The target is a DUF4365 domain-containing protein.

Target sequence: MEKYKWSLLTPLQIGKYAEFLVKMKFTLHGFDVYSAEIDDKGIDMIARKDDRTYYDIQIKSSRSLNYIFFSKSKFDIRDNLMAAIVLFFDDEEPHFYLIPSIAWTNGNALLVSRDYEGKKSEPEWGINLSNKNLHLLSEFEFEKILHTM

Starting minibinder sequence: MIEEKKELLEKLKEVKELAEKAKELKDSELTQKTVNYFFEVLPEYSPELVIEFSRRLNKKDDVLTQETLIKAIIDIAQDFIDEVEEEIEEEQ

Co-folded model of the target and the binder:
Amino acid sequence: MEKYKWSLLTPLQIGKYAEFLVKMKFTLHGFDVYSAEIDDKGIDMIARKDDRTYYDIQIKSSRSLNYIFFSKSKFDIRDNLMAAIVLFFDDEEPHFYLIPSIAWTNGNALLVSRDYEGKKSEPEWGINLSNKNLHLLSEFEFEKILHTM
Amino acid sequence: MIEEKKELLEKLKEVKELAEKAKELKDSELTQKTVNYFFEVLPEYSPELVIEFSRRLNKKDDVLTQETLIKAIIDIAQDFIDEVEEEIEEEQ
Repeated sequence: MEKYKWSLLTPLQIGKYAEFLVKMKFTLHGFDVYSAEIDDKGIDMIARKDDRTYYDIQIKSSRSLNYIFFSKSKFDIRDNLMAAIVLFFDDEEPHFYLIPSIAWTNGNALLVSRDYEGKKSEPEWGINLSNKNLHLLSEFEFEKILHTM
Repeated sequence: MIEEKKELLEKLKEVKELAEKAKELKDSELTQKTVNYFFEVLPEYSPELVIEFSRRLNKKDDVLTQETLIKAIIDIAQDFIDEVEEEIEEEQ
């Protein structure tokens, strides 16, 4: 049986699996995990470290190196907001990243802002994934960031 | 077909045994090993198993902790054991 054929899953299945995997990783690292009930604010889960420390987590996944974005109205940069990113490449285990939203305040080739001034499209915070920029994700490897939380 | 199901059954029983031990000992490292092993079993069976596990965990009450995760693994592993045993019986 072939492992990690992520391209065989539907987009809905991949998204649900990514959400589950992120929740599981936080749980295994000692966080209590709360699923967002009905939340049009874009928050997928809350990771509770202790009585006074909670993180809001938005989860995005992709099966390719493509542009990932968050509406600025639903991803308002703050100390306790994190983006969890799961990349699914065939024949590989999933790759996990955790990006503090404050990282967008010092944008670079990877972390971008698109405001669409004068147009109907909503402003976005973005992750400009490409072969050229992929190495910039290394500072946001899930375990590395999680240890600072 | 039967041979693959018997192999899966053996792995499900092993993961359930590991999970029960992790729960009894309240051992975080053994919990992590058990979860990792469970996810090695799931890809061999099918993506459908992963989806069903995810669905059942999403139906649990509000808070996921290591204790509720290991308990869920025990319950789901037992359900899959029962299902696979029935399938084997029906094919013989």

All structures and outcomes here are a model's predictions, plausible but untested by experiment.

## Step 1: T65Y

What does T65Y, in the binder's loop between helices 3 and 4, do to the starting design, our first parent? It is expected to hurt badly. Threonine only grazes target T27 and D32, yet with tyrosine the binder cannot be placed reliably. Perhaps the ring has no room here.

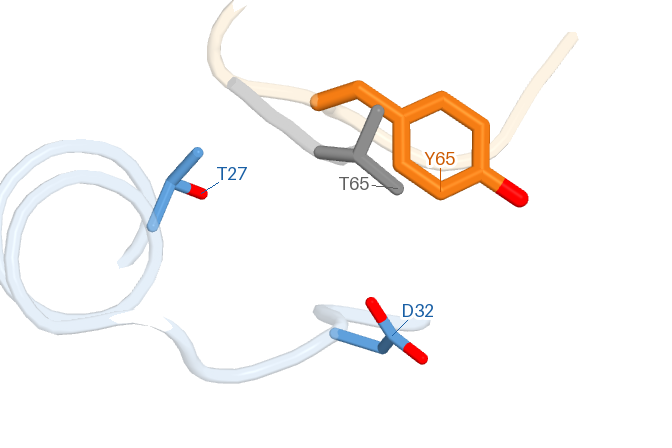
T65Y, with the old side chain in gray, the new in orange, and target T27 and D32 in blue. The close-ups each come from a single predicted structure, whose polar contacts are dashed; some don't hold up in repeat predictions, and the text doesn't count them.

## Step 2: D62L

Does removing a charge from that loop with D62L matter? The prediction comes out about level, so the parent stays. Aspartate brushes target V33, and leucine brushes V33 and S35. Neither engages much, which may explain the tolerance.

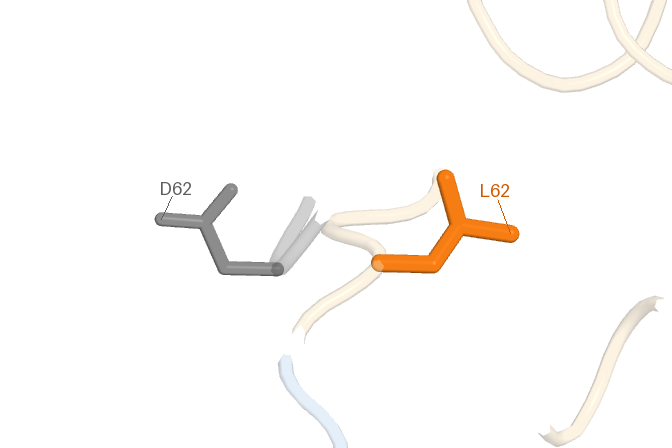
D62L, with no target residue near enough to be drawn.

## Step 3: P43L

What about P43L, in helix 2? It comes out far ahead in the prediction and becomes the parent. Proline hardly reaches target M1, whereas leucine rests against target K3. Binder V50, L64 and T65 gain contacts with target F20, V33 and D32 respectively, though some contacts elsewhere go. Leucine may help through its longer reach, or by suiting a helix better than proline.

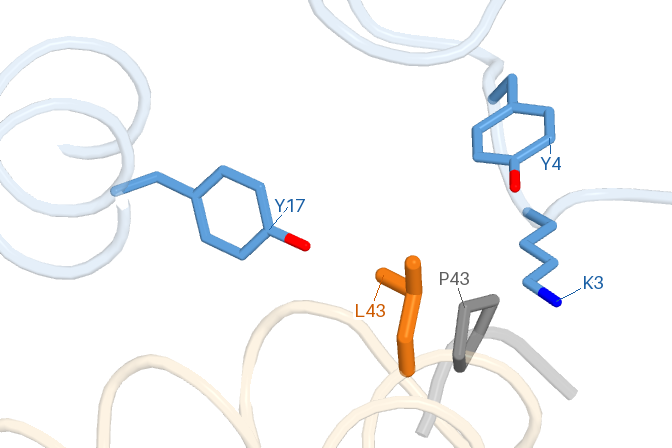
P43L beside target K3, Y4 and Y17.

## Step 4: P47K

How does replacing another proline, with P47K in helix 3, turn out? This variant falls far behind in the prediction and is dropped. Both side chains meet target L9, but binder V50 loses target F20 and binder V63 loses target D32, while other contacts form. Proline often suits the start of a helix, so it may set this one's position.

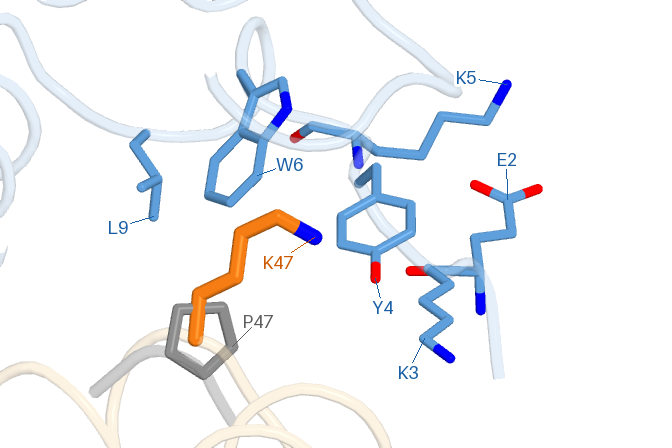
P47K with target E2 through W6, and L9.

## Step 5: L57F and V63A

What if L57F in helix 3 accompanies V63A in the loop? The pair is expected to hurt greatly and is discarded. In the parent, binder L57 skims target F20 and M24, while binder V63 lies against target D32 and Y34. The variant has no dependable modelled complex, and this step cannot divide the blame.

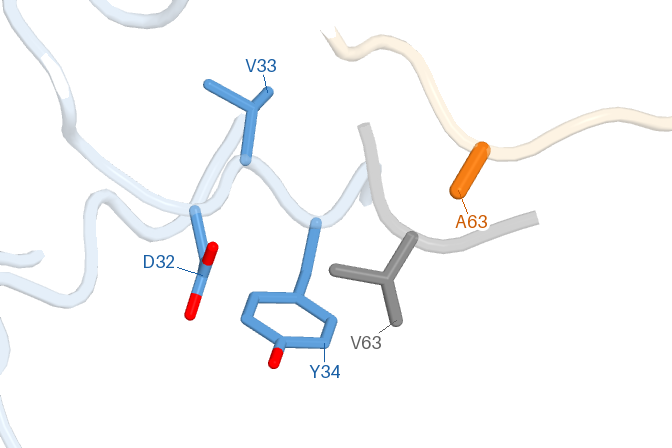
V63A near target D32, V33 and Y34.

## Step 6: L43F

Would an aromatic ring in helix 2, from L43F, make a difference? Little change is expected, and leucine stays. Phenylalanine keeps the contact with target K3 and adds target Y4, W6 and Y17. Touching more of the target evidently need not improve a design.

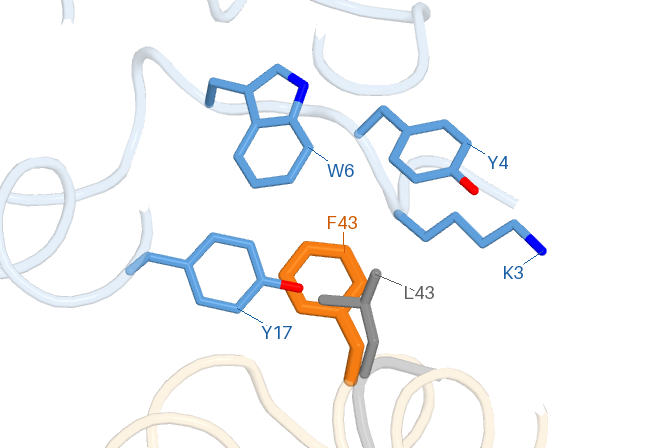
L43F among target K3, Y4, W6 and Y17.

## Step 7: V63K

How does the loop take a positive charge from V63K? It comes out behind in the prediction, so valine remains. Lysine keeps valine's contacts with target D32 and Y34 and forms a salt bridge to D32, but it also approaches the positive target R48. Binder D62 meanwhile nears the negative target E37. These repulsions may outweigh the bridge.

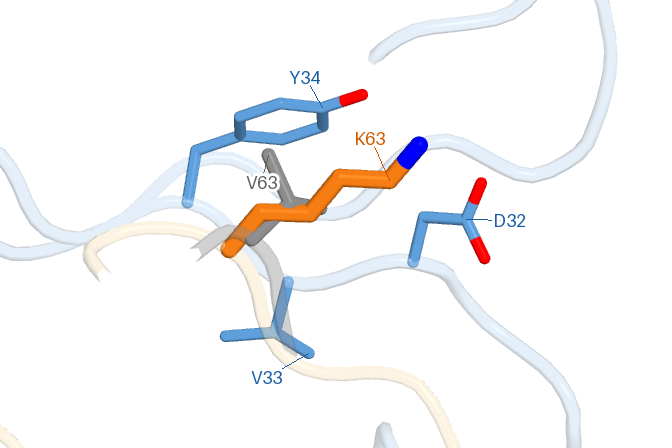
V63K alongside target D32, V33 and Y34.

## Step 8: D61M

And D61M, which trades a loop acid for a nonpolar side chain? The substitution is expected to hurt and is not kept. Neither residue touches the target consistently, though binder L64 loses its packing against target V33. Direct contacts do not explain the result; the loop's shape may be changing.

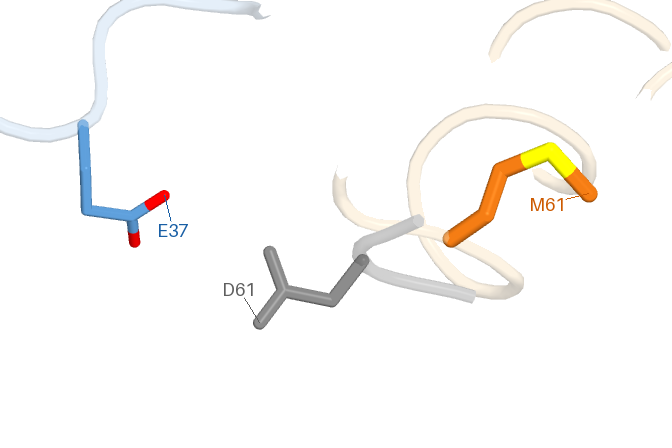
D61M with target E37.

## Step 9: V50I

What does one extra carbon in helix 3, from V50I, do? It puts the design behind in the prediction, and the parent stands. Valine touches target Y17 and F20, while isoleucine retains only Y17. Binder S54 loses F20 too, suggesting that added bulk disturbs the helix's fit against that ring.

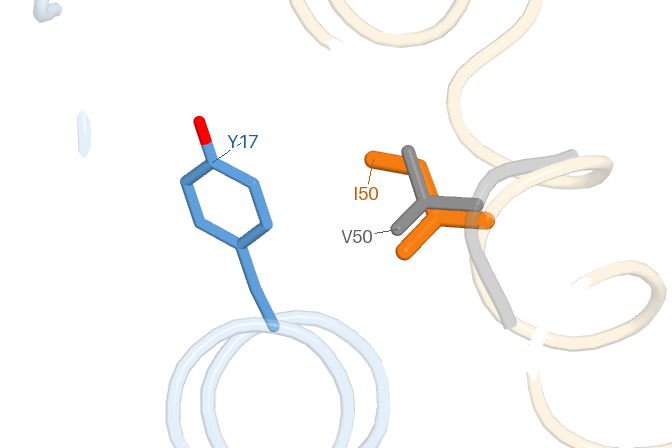
V50I beside target Y17, with the old binder laid onto the new pose.

## Step 10: L57S

What happens when L57S puts a small polar residue in helix 3? This is expected to hurt, so leucine is retained. Its light contacts with target F20 and M24 vanish, and serine finds no lasting partner. Even marginal cover of this hydrophobic patch may be useful.

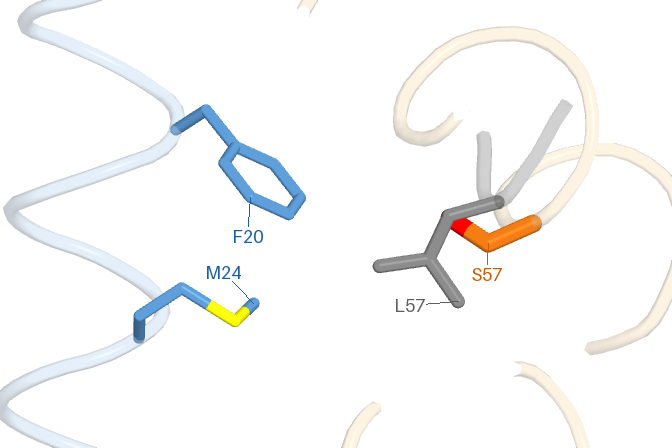
L57S opposite target F20 and M24.

## Step 11: V63T and L64F

How do the loop substitutions V63T and L64F fare together? They come out far behind in the prediction, and neither is kept. Threonine holds valine's contact with target Y34 but loses D32. Phenylalanine preserves the backbone hydrogen bond to target V33, while its side chain lies against target K23, M24 and T27 instead of V33. Either the added polarity or the added bulk could be responsible.

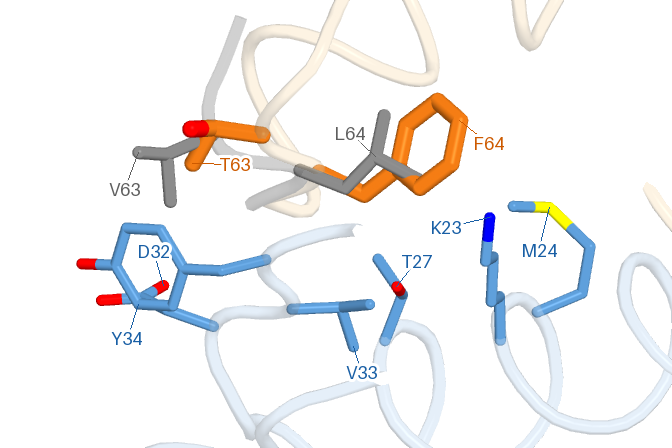
L64F and V63T with target K23, M24, T27 and D32 through Y34.

## Step 12: L57F

What does L57F do alone? It is expected to hurt, and the parent is unchanged. Phenylalanine leans on target F20 more fully than leucine does, but binder V50 and S54 both lose that ring, as though crowded away. The setback is smaller than in step 5, suggesting that V63A adds to the damage there.

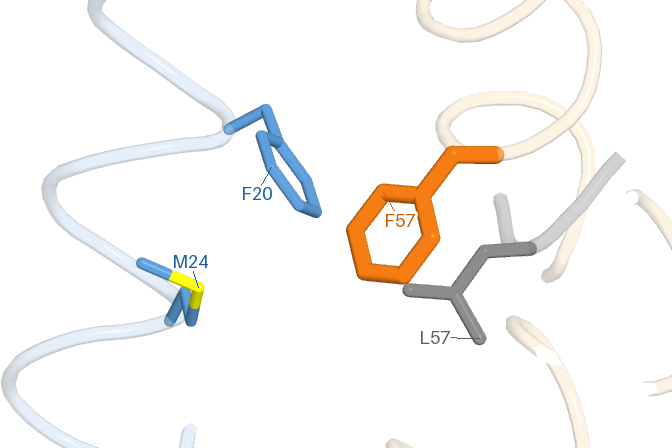
L57F facing target F20 and M24.

## Step 13: I51Y and D61Y

What do we get from two tyrosines, I51Y in helix 3 and D61Y in the loop? The design comes out behind in the prediction and is set aside. Binder position 51 switches from target Q13 to K16, while position 61 still has no steady partner. Binder V50 loses target F20, and binder L64 loses its packing with target V33. Those losses may matter, but neither substitution is tested alone.

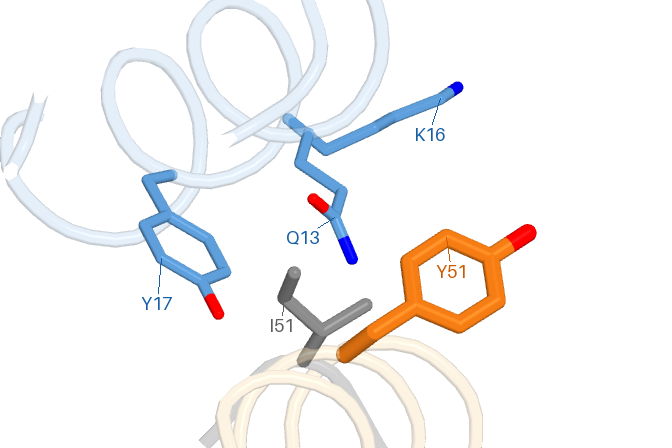
I51Y near target Q13, K16 and Y17.

## Step 14: I51V and L64N

Where does pairing I51V in helix 3 with L64N in the loop lead? It is expected to hurt severely, so both are dropped. In the parent, I51 meets target Q13, and L64 both nestles against target V33 and hydrogen-bonds to its backbone. No trustworthy arrangement emerges for the variant. Losing the hydrophobic leucine is a plausible cause, although I51V may contribute.

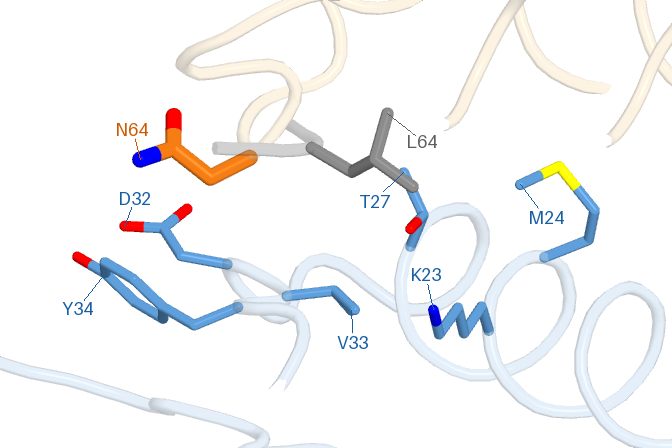
L64N laid onto the earlier design's pose, with target K23, M24, T27 and D32 through Y34.

## Step 15: F39Y

Does adding a hydroxyl in helix 2 with F39Y change things? In the prediction it comes out behind, and phenylalanine stays. Both rings contact target Y17 and L21, but tyrosine exchanges target F20 for M24. A polar group may sit poorly on this largely nonpolar surface.

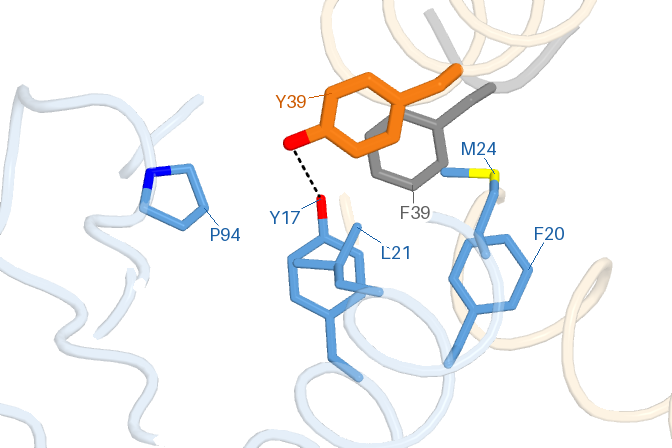
F39Y among target Y17, F20, L21, M24 and P94.

## Step 16: Y45V and N58D

What about Y45V, in the loop after helix 2, with N58D in helix 3? Together they are expected to help greatly, and both are kept. Binder position 45 has no consistent target contact before or after, and aspartate gives up asparagine's faint touch on target K23 and S35. Elsewhere, binder I51 gains target Y17 and binder L64 gains target M24 and T27, while binder V63 loses target D32. The benefit seems indirect, perhaps a reseating of the binder, and cannot be assigned to either substitution.

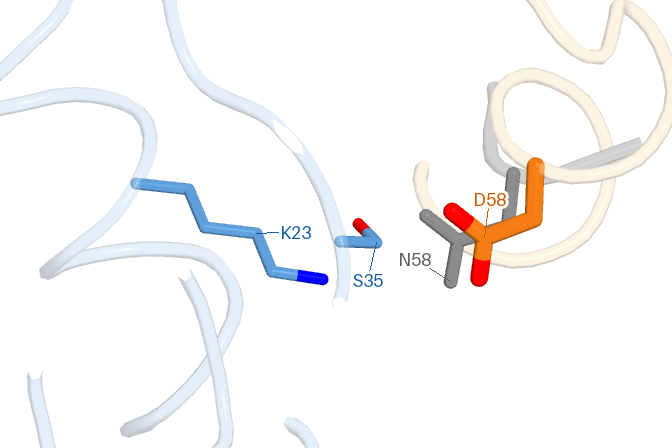
N58D with target K23 and S35.

## What this target wants

The best design carries P43L, Y45V and N58D, and comes out far ahead of the start in the prediction.

Final sequence: MIEEKKELLEKLKEVKELAEKAKELKDSELTQKTVNYFFEVLLEVSPELVIEFSRRLDKKDDVLTQETLIKAIIDIAQDFIDEVEEEIEEEQ

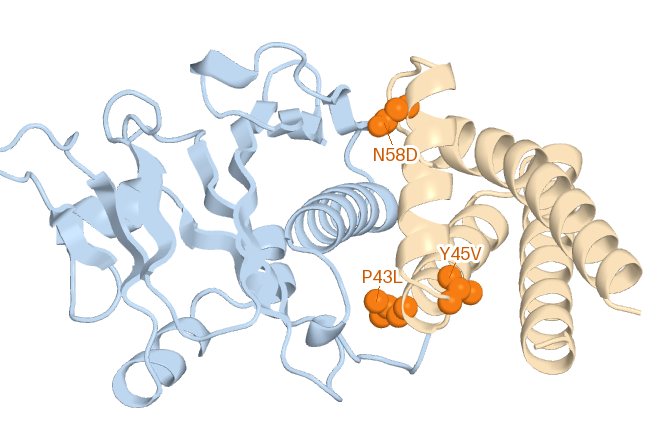
The final complex, with the target pale blue, the binder pale orange and the substituted side chains as orange spheres.

The predictions favor closely fitted nonpolar side chains over target Y17, F20, L21, M24 and L28. In the final model, binder helix 2 supplies V35, F38, F39 and L42, while helix 3 supplies V50, I51, F53 and L57, along with the small polar S54. Proline is preferred to lysine at binder position 47. At 43, leucine is preferred to proline and phenylalanine does about as well, although the leucine ends up against target P94 rather than K3.

They also favor modest hydrophobic residues in the binder's loop: V63 against target Y34, and L64 against target M24, T27 and V33, with a backbone hydrogen bond to V33. Next to these, binder T65 meets target D32, binder Q66 hydrogen-bonds to the backbone of target T27 and L28, and binder L69 covers target M24 and T27. Binder V45 and D58 are favored as a pair despite lacking steady target contacts.

The predictions argue against extra bulk at binder positions 50, 57 and 65, a hydroxyl at 39 or 57, lysine at 63 and methionine at 61. They also discourage chasing new contacts for their own sake, since variants that gain some while loosening the fit around target F20 or V33 often come out behind.